Mutating a nanobody against a halobacterial output domain

The target was a halobacterial output domain-containing protein from Halobacteria, or possibly a single domain of it.

Target sequence: MVGGELQVSEGVVRAVARRTHRDETELPPLYDQIDPGALDSLINGMTDGEVSFAYAGCDITVGSDGSVHVGDRRTVGPGSVPASGD

Starting nanobody: QVQLQESGGGLVQAGGSLRLSCAASGRTSSLFLMGWFRQAPGKEREFVAAVVLKDGMTYYADSVKGRFTISRDNAKNTVFLQMNSLKPEDTAVYYCAGYTGKDLRNWERNIDYWGKGTQVTVSS

A model of the two together, with the target as the first chain:
């Protein structure tokens, strides 16, 4: 029934904590950005593909096998022009 | 209920790009996820891309990741599929899909609303 289900949402928080060198308690709650239950359900039902979203200043990608990849957000280019344009 | 209207299909050379649009009308507040499926002649309909409308979480089939991008304009109840680096095997009728459930485990088999489809043809 529910035994053996992946809870990749917990893995996302841990991966971001490691990437950003922060304790998990220092990160914003994941559910402020996405529904963790929805993420877990999608991953557990998919056979191939990947899921993407932004969290804690990072771009997150989760594969159908439950693997979590954390990248820099893609708003930063060379020389972040124009930083003063706010 | 909900009506879905696709646009943007057409003929394009391999390596080219197209942008599909799907406008939702009716009881659109009931939609939890919108996405795209495609069906080539003689093949079963297959998933392409989807977005959870509330939070923007996106999902792509392996065959299109890195080449296709799904996005949403919340104000217009419209989703878009930007298709880059098109290949002849991308040739298909593309269908917009709407899902009103909250359980995403089997959402692909429980689509509530389908558009009429738009033809995409990629010539070699």
């Amino acid at each position: 029934m529910v035994g053996g289900e992946l809870q990749v949402s917990e893995g996302v928080v841990r991966a971001v904590a490691r990437r950003t060198h922060r304790d998990e308690t220092e990160l914003p709650p994941l559910y402020d950005q996405i529904d963790p239950g929805a993420l877990d359900s999608l991953i557990n039902g998919m056979t191939d593909g990947e899921v993407s979203f932004a969290y804690a200043g990072c771009d997150i990608t989760v594969g159908s096998d439950g693997s979590v990849h954390v990248g820099d957000r893609r708003t930063v280019g060379p020389g972040s022009v124009p930083a003063s344009g706010d | 209920q909900v009506q879905l209207q696709e646009s943007g299909g057409g003929l394009v050379q391999a390596g080219g790009s197209l942008r599909l649009s799907c406008a939702a009308s009716g009881r659109t507040s009931s939609l939890f996820l919108m996405g795209w499926f495609r069906q080539a002649p003689g093949k079963e309909r297959e998933f392409v891309a989807a977005v959870v409308l509330k939070d923007g979480m996106t999902y792509y089939a392996d065959s299109v990741k890195g080449r296709f991008t799904i996005s949403r304009d919340n104000a217009k109840n419209t989703v878009f599929l930007q298709m880059n680096s098109l290949k002849p095997e991308d040739t298909a009728v593309y269908y917009c899909a709407g899902y009103t459930g909250k359980d995403l485990r089997n959402w692909e088999r429980n689509i509530d609303y389908w558009g009429k489809g738009t033809q995409v043809t990629v010539s070699s």

The site on the target combined helical residues such as Ala38, Leu39 and Leu42, a strand from Glu50 to Phe53, and loop residues including Glu5, Ile34, Asp35 and Asp48. Numbering is sequential along each chain and follows no antibody scheme.

All structures and binding changes were computed by a model, and none was measured. Each step mutated the reference, meaning the best nanobody so far.

1. The CDR2 mutation p.Met57Ile ranked far worse than the starting design. Methionine had lain against the target's Ile34, Ala38, Leu39, Val51 and Phe53, whereas the variant could not be placed reliably. A shorter, beta-branched side chain may have fitted this hydrophobic patch less well than a flexible one.

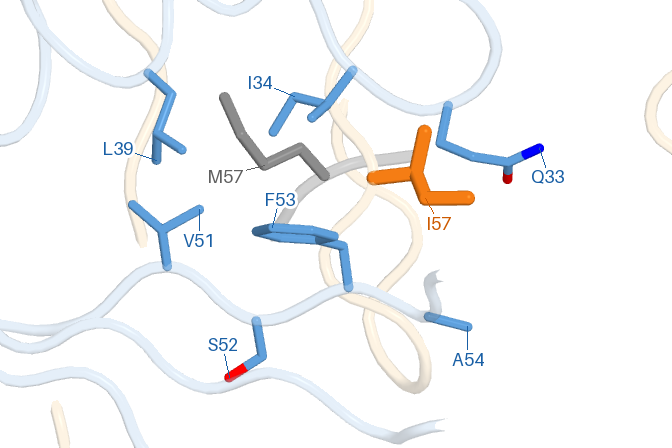
The p.Met57Ile site, with the old side chain gray, the new one orange, and target residues including Ile34, Leu39, Val51 and Phe53 blue. Throughout, dashed lines are the polar contacts of just the one model drawn; some don't hold up in repeat predictions, and the text doesn't count them.

2. With p.Leu104Trp in CDR3, predicted binding was much weaker. Leucine had rested on Ala38 and Leu42 of the target helix, and no dependable arrangement emerged with tryptophan. Both residues are hydrophobic, so the indole's size or shape was the likely difficulty.

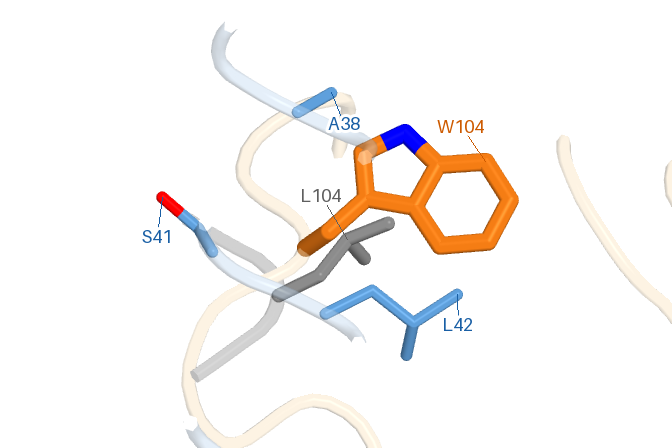
The p.Leu104Trp site beside target Ala38, Ser41 and Leu42.

3. The CDR3 pair p.Asp103Leu and p.Arg105Glu was strongly disfavored by the calculation. Aspartate had grazed target Ser41, and arginine had formed a salt bridge with target Glu5; the variant's placement was uncertain. Glutamate might have repelled Glu5, but the effects of the two mutations could not be separated.

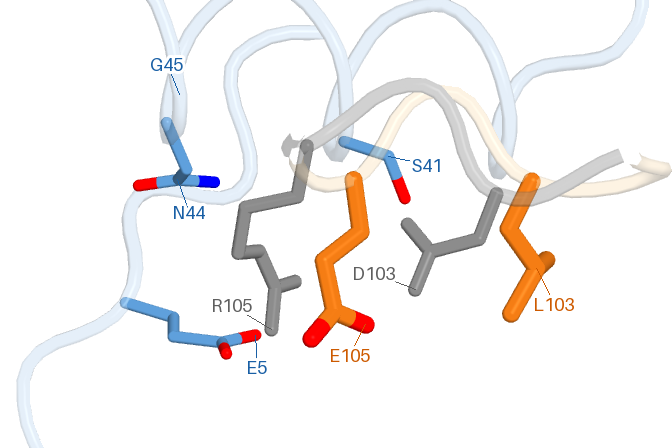
The p.Asp103Leu and p.Arg105Glu variant laid onto the reference pose, near target Glu5, Ser41 and Asn44.

4. On its own, p.Arg105His was expected to reduce affinity sharply. Histidine is shorter than arginine and mostly neutral, making it a poor substitute in the salt bridge to target Glu5. The modelled complex was too uncertain, however, to show whether losing that bridge was the cause.

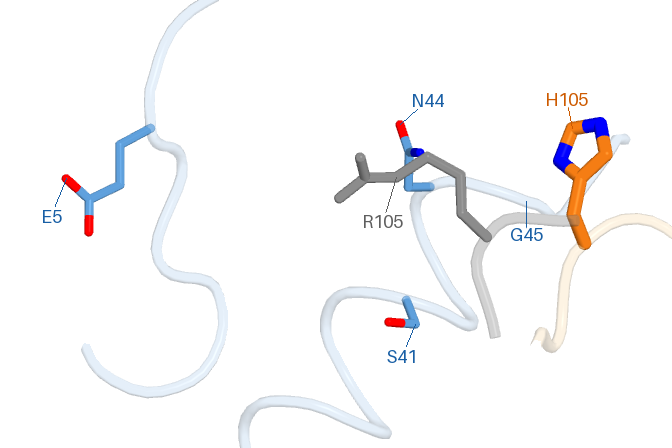
The p.Arg105His site with target Glu5, Ser41, Asn44 and Gly45.

5. Next, p.Leu104Lys was predicted to be highly damaging. Leucine's contacts with target Ala38 and Leu42 gave way to an ill-defined complex. Burying a charge against nonpolar residues is costly, which plausibly contributed.

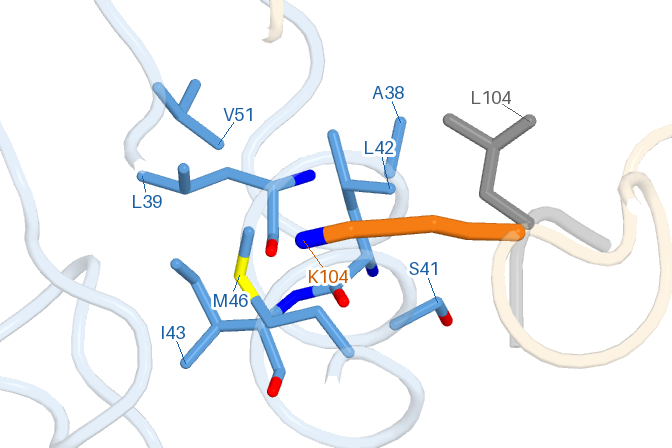
The p.Leu104Lys variant superimposed on the reference pose, near target Ala38, Leu39, Leu42 and Met46.

6. At the same position, p.Leu104Gly ranked far worse. Glycine offered no side chain to cover target Ala38 and Leu42, and the nanobody had no convincing placement. Lost hydrophobic contact and a looser CDR3 were both possible reasons.

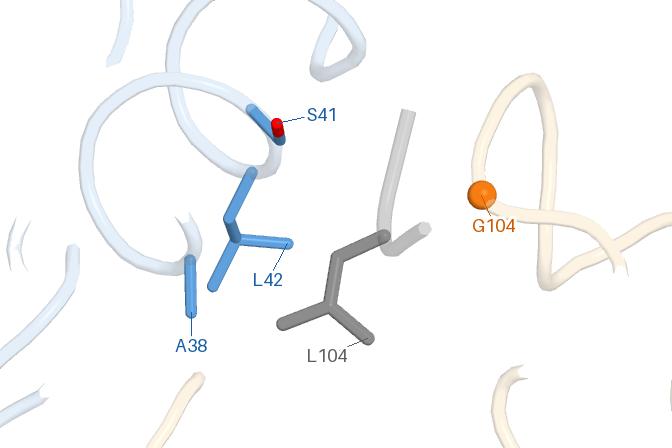
The p.Leu104Gly variant laid onto the reference pose, with target Ala38, Ser41 and Leu42.

7. Combining p.Thr58Ser in CDR2 with p.Arg105Leu in CDR3 made predicted binding much weaker. Threonine had hydrogen-bonded to the backbone of target Ser52 through both its own backbone and its side chain, while arginine had paired with target Glu5. The variant gave no trustworthy structure, and neither mutation could be blamed individually.

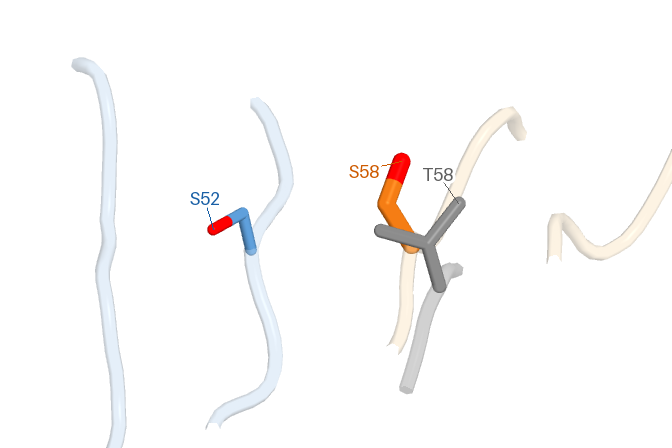
The p.Thr58Ser site opposite target Ser52.

8. The calculation disfavored p.Tyr59Lys in CDR2. Tyrosine had contacted the target's Leu42, Met46 and Val51 and hydrogen-bonded to its Asp48 backbone. Lysine kept only Met46 and Val51, and the salt bridge from binder Arg105 to target Glu5 also disappeared. A positive charge may have been unwelcome among these nonpolar neighbors.

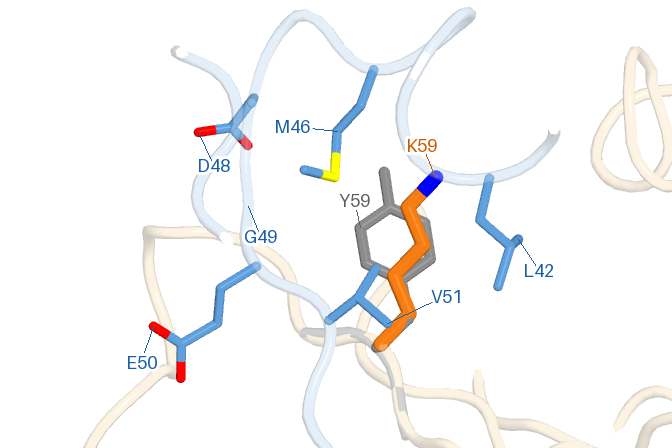
The p.Tyr59Lys site among target Leu42, Met46, Asp48 and Val51.

9. Together, p.Asp55Thr in CDR2 and p.Arg105Ser in CDR3 ranked far worse, leaving the starting design as the reference. Aspartate had leaned on target Ile34 and hydrogen-bonded to the backbone of target Asp35, and arginine had bridged to target Glu5. With both changed and no reliable complex, the cause remained unresolved.

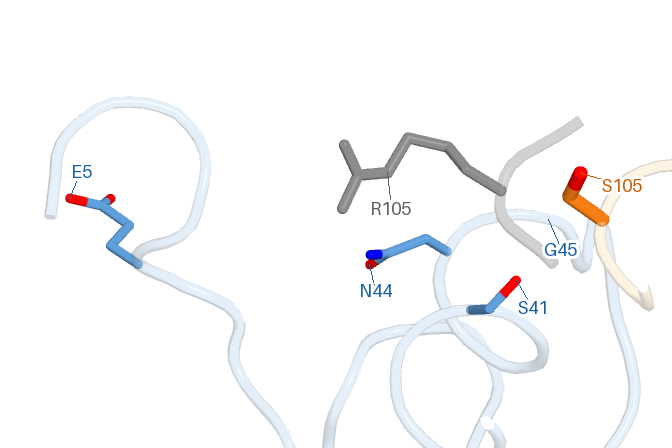
The p.Arg105Ser site with target Glu5, Ser41, Asn44 and Gly45.

10. The CDR3 mutation p.Lys102Arg was predicted to be advantageous, and the variant became the reference. Neither lysine nor arginine touched the target consistently, and both are positively charged. The contacts did not explain the gain.

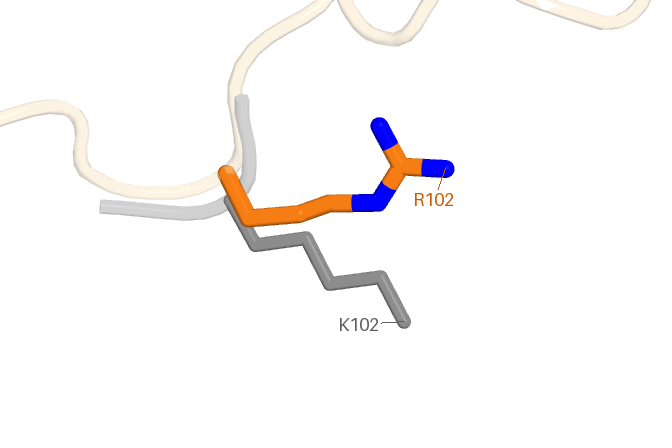
The p.Lys102Arg site, with no target residue close enough to draw.

11. In CDR1, p.Phe32Glu was expected to reduce affinity greatly. Phenylalanine had only brushed target Ala38, and glutamate made no lasting contact. Elsewhere, hydrogen bonds were lost between the binder's Thr58 side chain and target Ser52, and between the binder's Asp62 backbone and target Asp48. Replacing a ring with a charge may have disturbed how the loops were seated.

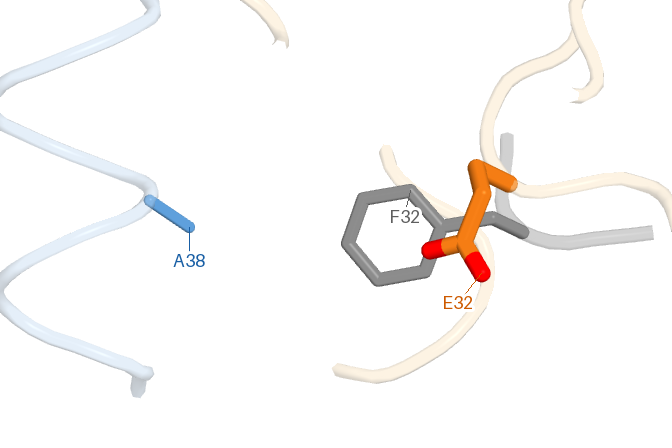
The p.Phe32Glu site near target Ala38.

12. At the same position, p.Phe32Tyr ranked better and was carried forward. Tyrosine kept the light touch on target Ala38 and just reached target Asp35. Retaining the ring while adding a hydroxyl perhaps suited this polar rim, although such faint contacts were thin evidence.

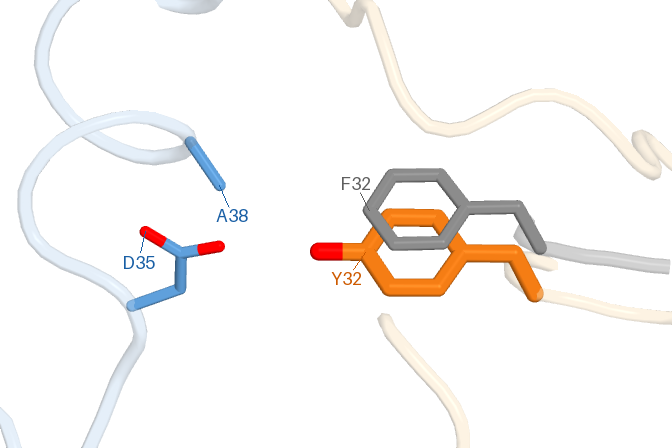
The p.Phe32Tyr site near target Asp35 and Ala38.

13. The CDR2 pair p.Val52Ile and p.Met57Leu was predicted to be very damaging. Isoleucine grazed target Ala38, where valine had made no steady contact. Leucine kept the target's Ile34, Leu39, Val51 and Phe53 but lost Ala38, while binder Leu104 gained contact with target Ser41. Poorer filling of the hydrophobic patch would agree with step 1, though neither mutation was tested alone.

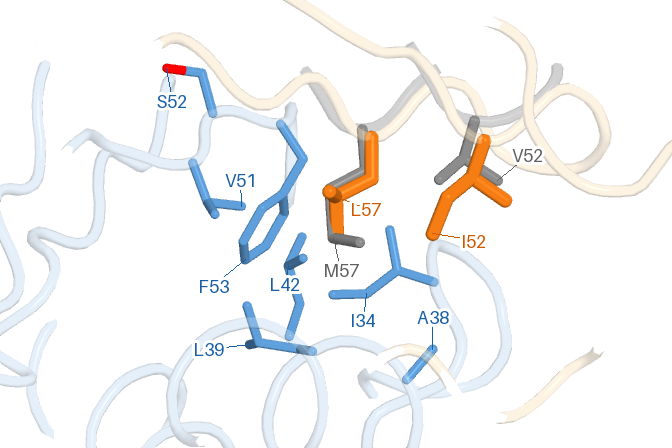
The p.Val52Ile and p.Met57Leu sites with target Ile34, Ala38, Leu39, Val51 and Phe53.

14. Predicted binding with p.Asp55Asn in CDR2 was far weaker. In this reference, aspartate had simply rested against target Ile34, and the asparagine variant could not be positioned with confidence. Their similar sizes suggested that the carboxylate mattered, perhaps for loop shape, but the Ile34 contact did not explain why.

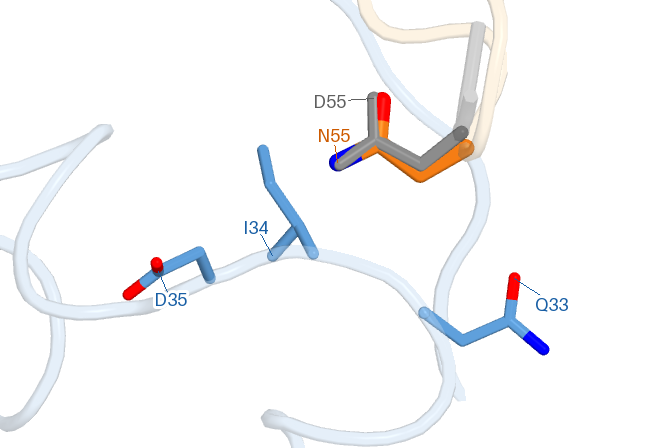
The p.Asp55Asn site beside target Gln33, Ile34 and Asp35.

15. The CDR2 pair p.Thr58Ala and p.Tyr59Ser was favored by the calculation, and both entered the reference. Alanine lost threonine's side-chain hydrogen bond to target Ser52 but preserved the backbone pairing. Serine retained target Val51 while giving up tyrosine's contacts with Leu42, Met46 and the Asp48 backbone. Smaller side chains may have let the chains settle together more easily, but neither mutation could be credited separately.

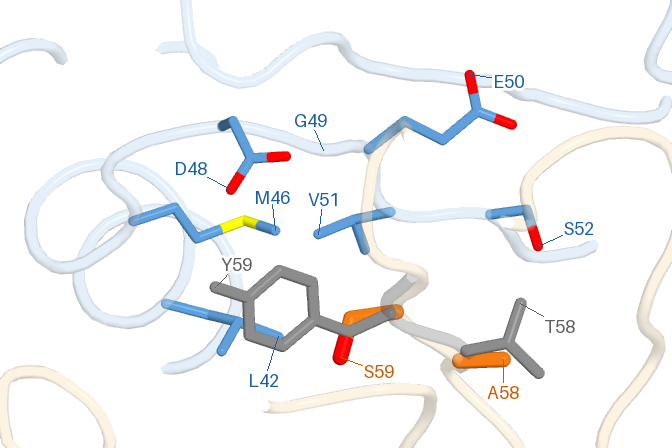
The p.Thr58Ala and p.Tyr59Ser sites with target Leu42, Met46, Asp48, Val51 and Ser52.

16. A variant carrying p.Asp55Glu and p.Gly56Asp in CDR2 ranked worse. Glutamate kept target Ile34 and added contact and a hydrogen bond with target Asp35, but brought like charges close. The new aspartate skimmed target Ser52 and Phe53, where glycine had skimmed only Ser52. Binder Met57 also exchanged target Ile34 for Leu42. Repulsion or the loss of glycine's flexibility may have outweighed the added contacts.

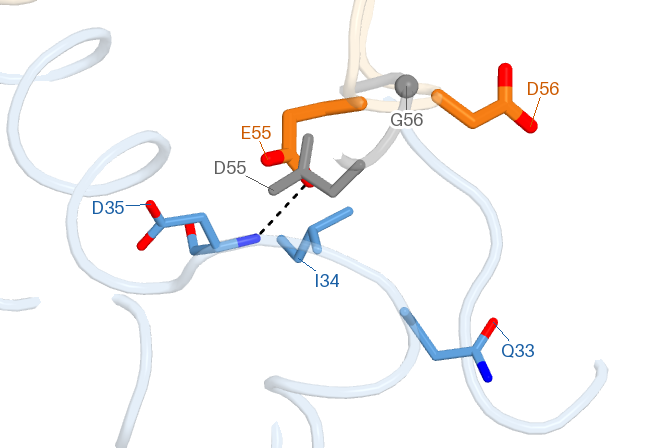
The p.Asp55Glu and p.Gly56Asp sites beside target Gln33, Ile34 and Asp35.

17. In CDR3, p.Leu104Glu was strongly disfavored by the calculation. Glutamate abandoned leucine's contacts with target Ala38 and Leu42 and scarcely reached Ser41. The nanobody shifted, its Met57 and Trp107 met target Leu42, and its Arg105 lost the salt bridge to target Glu5. As with lysine, a charge seemed ill suited to this helix face.

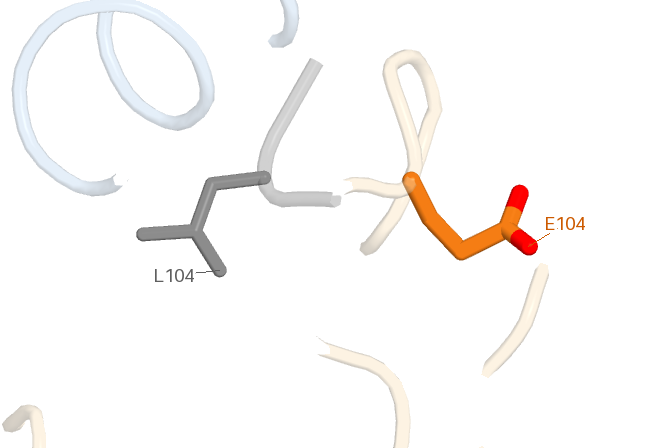
The p.Leu104Glu site, with the old binder laid onto the new pose and no target residue near enough to draw.

18. The CDR3 mutation p.Arg105Leu was predicted to be tolerated, ranking about level with the reference, which stayed unchanged. Leucine traded the salt bridge with target Glu5 for contact with target Asn44, and binder Ser59 lost touch with target Val51. The bridge thus appeared dispensable here, perhaps offset by the new packing. Step 7 had included this mutation too, but with p.Thr58Ser and on an earlier reference.

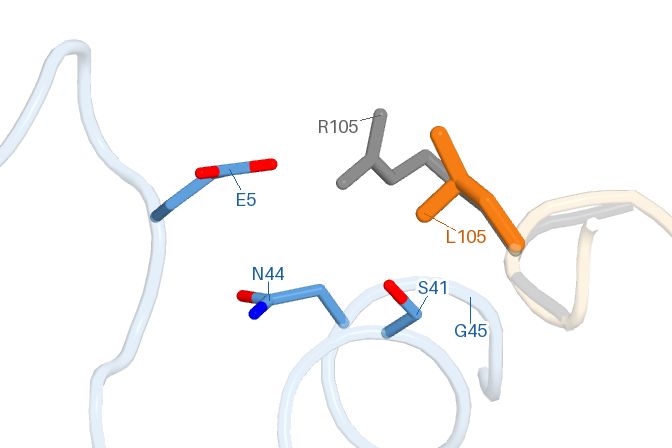
The p.Arg105Leu site with target Glu5, Ser41, Asn44 and Gly45.

19. In CDR2, p.Gly56Lys was expected to reduce affinity. Like glycine, lysine only grazed target Ser52. Binder Asp55 gained a hydrogen bond to the backbone of target Asp35, while binder Ser59 lost target Val51. Together with step 16, this suggested that the loop benefited from glycine's backbone freedom.

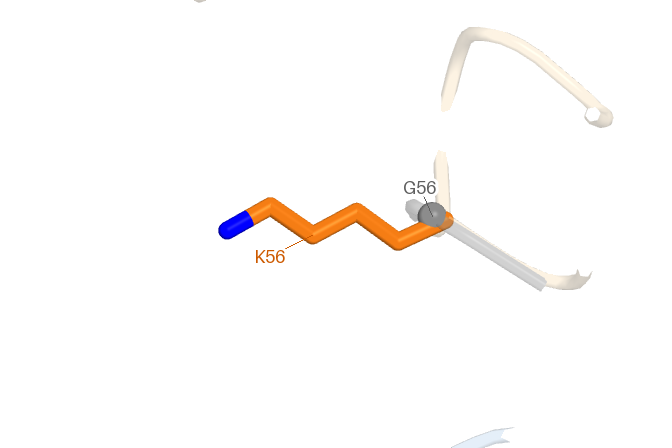
The p.Gly56Lys site, with no target residue close enough to draw.

The best design came from step 15 and carried p.Phe32Tyr, p.Thr58Ala, p.Tyr59Ser and p.Lys102Arg. It ranked far better than the start, and its interface was predicted with confidence.

Final nanobody: QVQLQESGGGLVQAGGSLRLSCAASGRTSSLYLMGWFRQAPGKEREFVAAVVLKDGMASYADSVKGRFTISRDNAKNTVFLQMNSLKPEDTAVYYCAGYTGRDLRNWERNIDYWGKGTQVTVSS

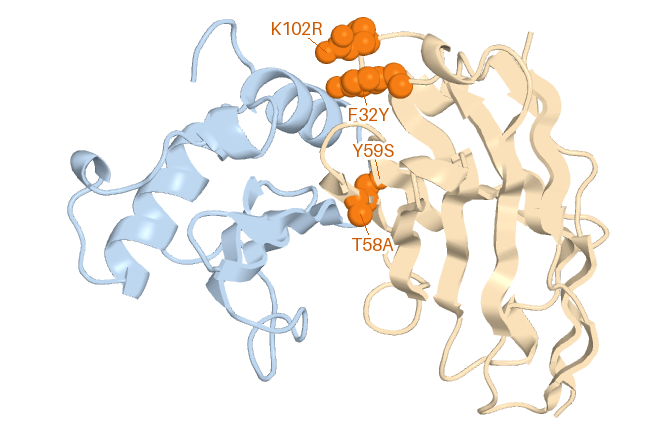
The whole final complex, with the target pale blue, the binder pale orange, and side chains that differ from the start as orange spheres.

The predictions favored a binder with a closely fitted hydrophobic center: a flexible Met57 against the target's Ile34, Ala38, Leu39, Val51 and Phe53, and a medium-sized, nonpolar Leu104 against its Ala38 and Leu42. Alongside, the backbones of binder Ala58 and Tyr60 paired with target Ser52 and Glu50. Binder Asp62 hydrogen-bonded to target Asp48 and Gly49, and binder Lys65 formed a salt bridge with target Glu50, although positions 60, 62 and 65 were never varied.

Elsewhere on the binder, the calculation preferred tyrosine at 32, aspartate at 55, glycine at 56, small residues at 58 and 59 taken together, and arginine at 102. Position 105 accepted arginine or, in the final background, leucine. The predictions argued against charge, a bulky ring or glycine at 104, branched replacements at 57, glutamate at 32, asparagine at 55, lysine at 56 or 59, and histidine at 105.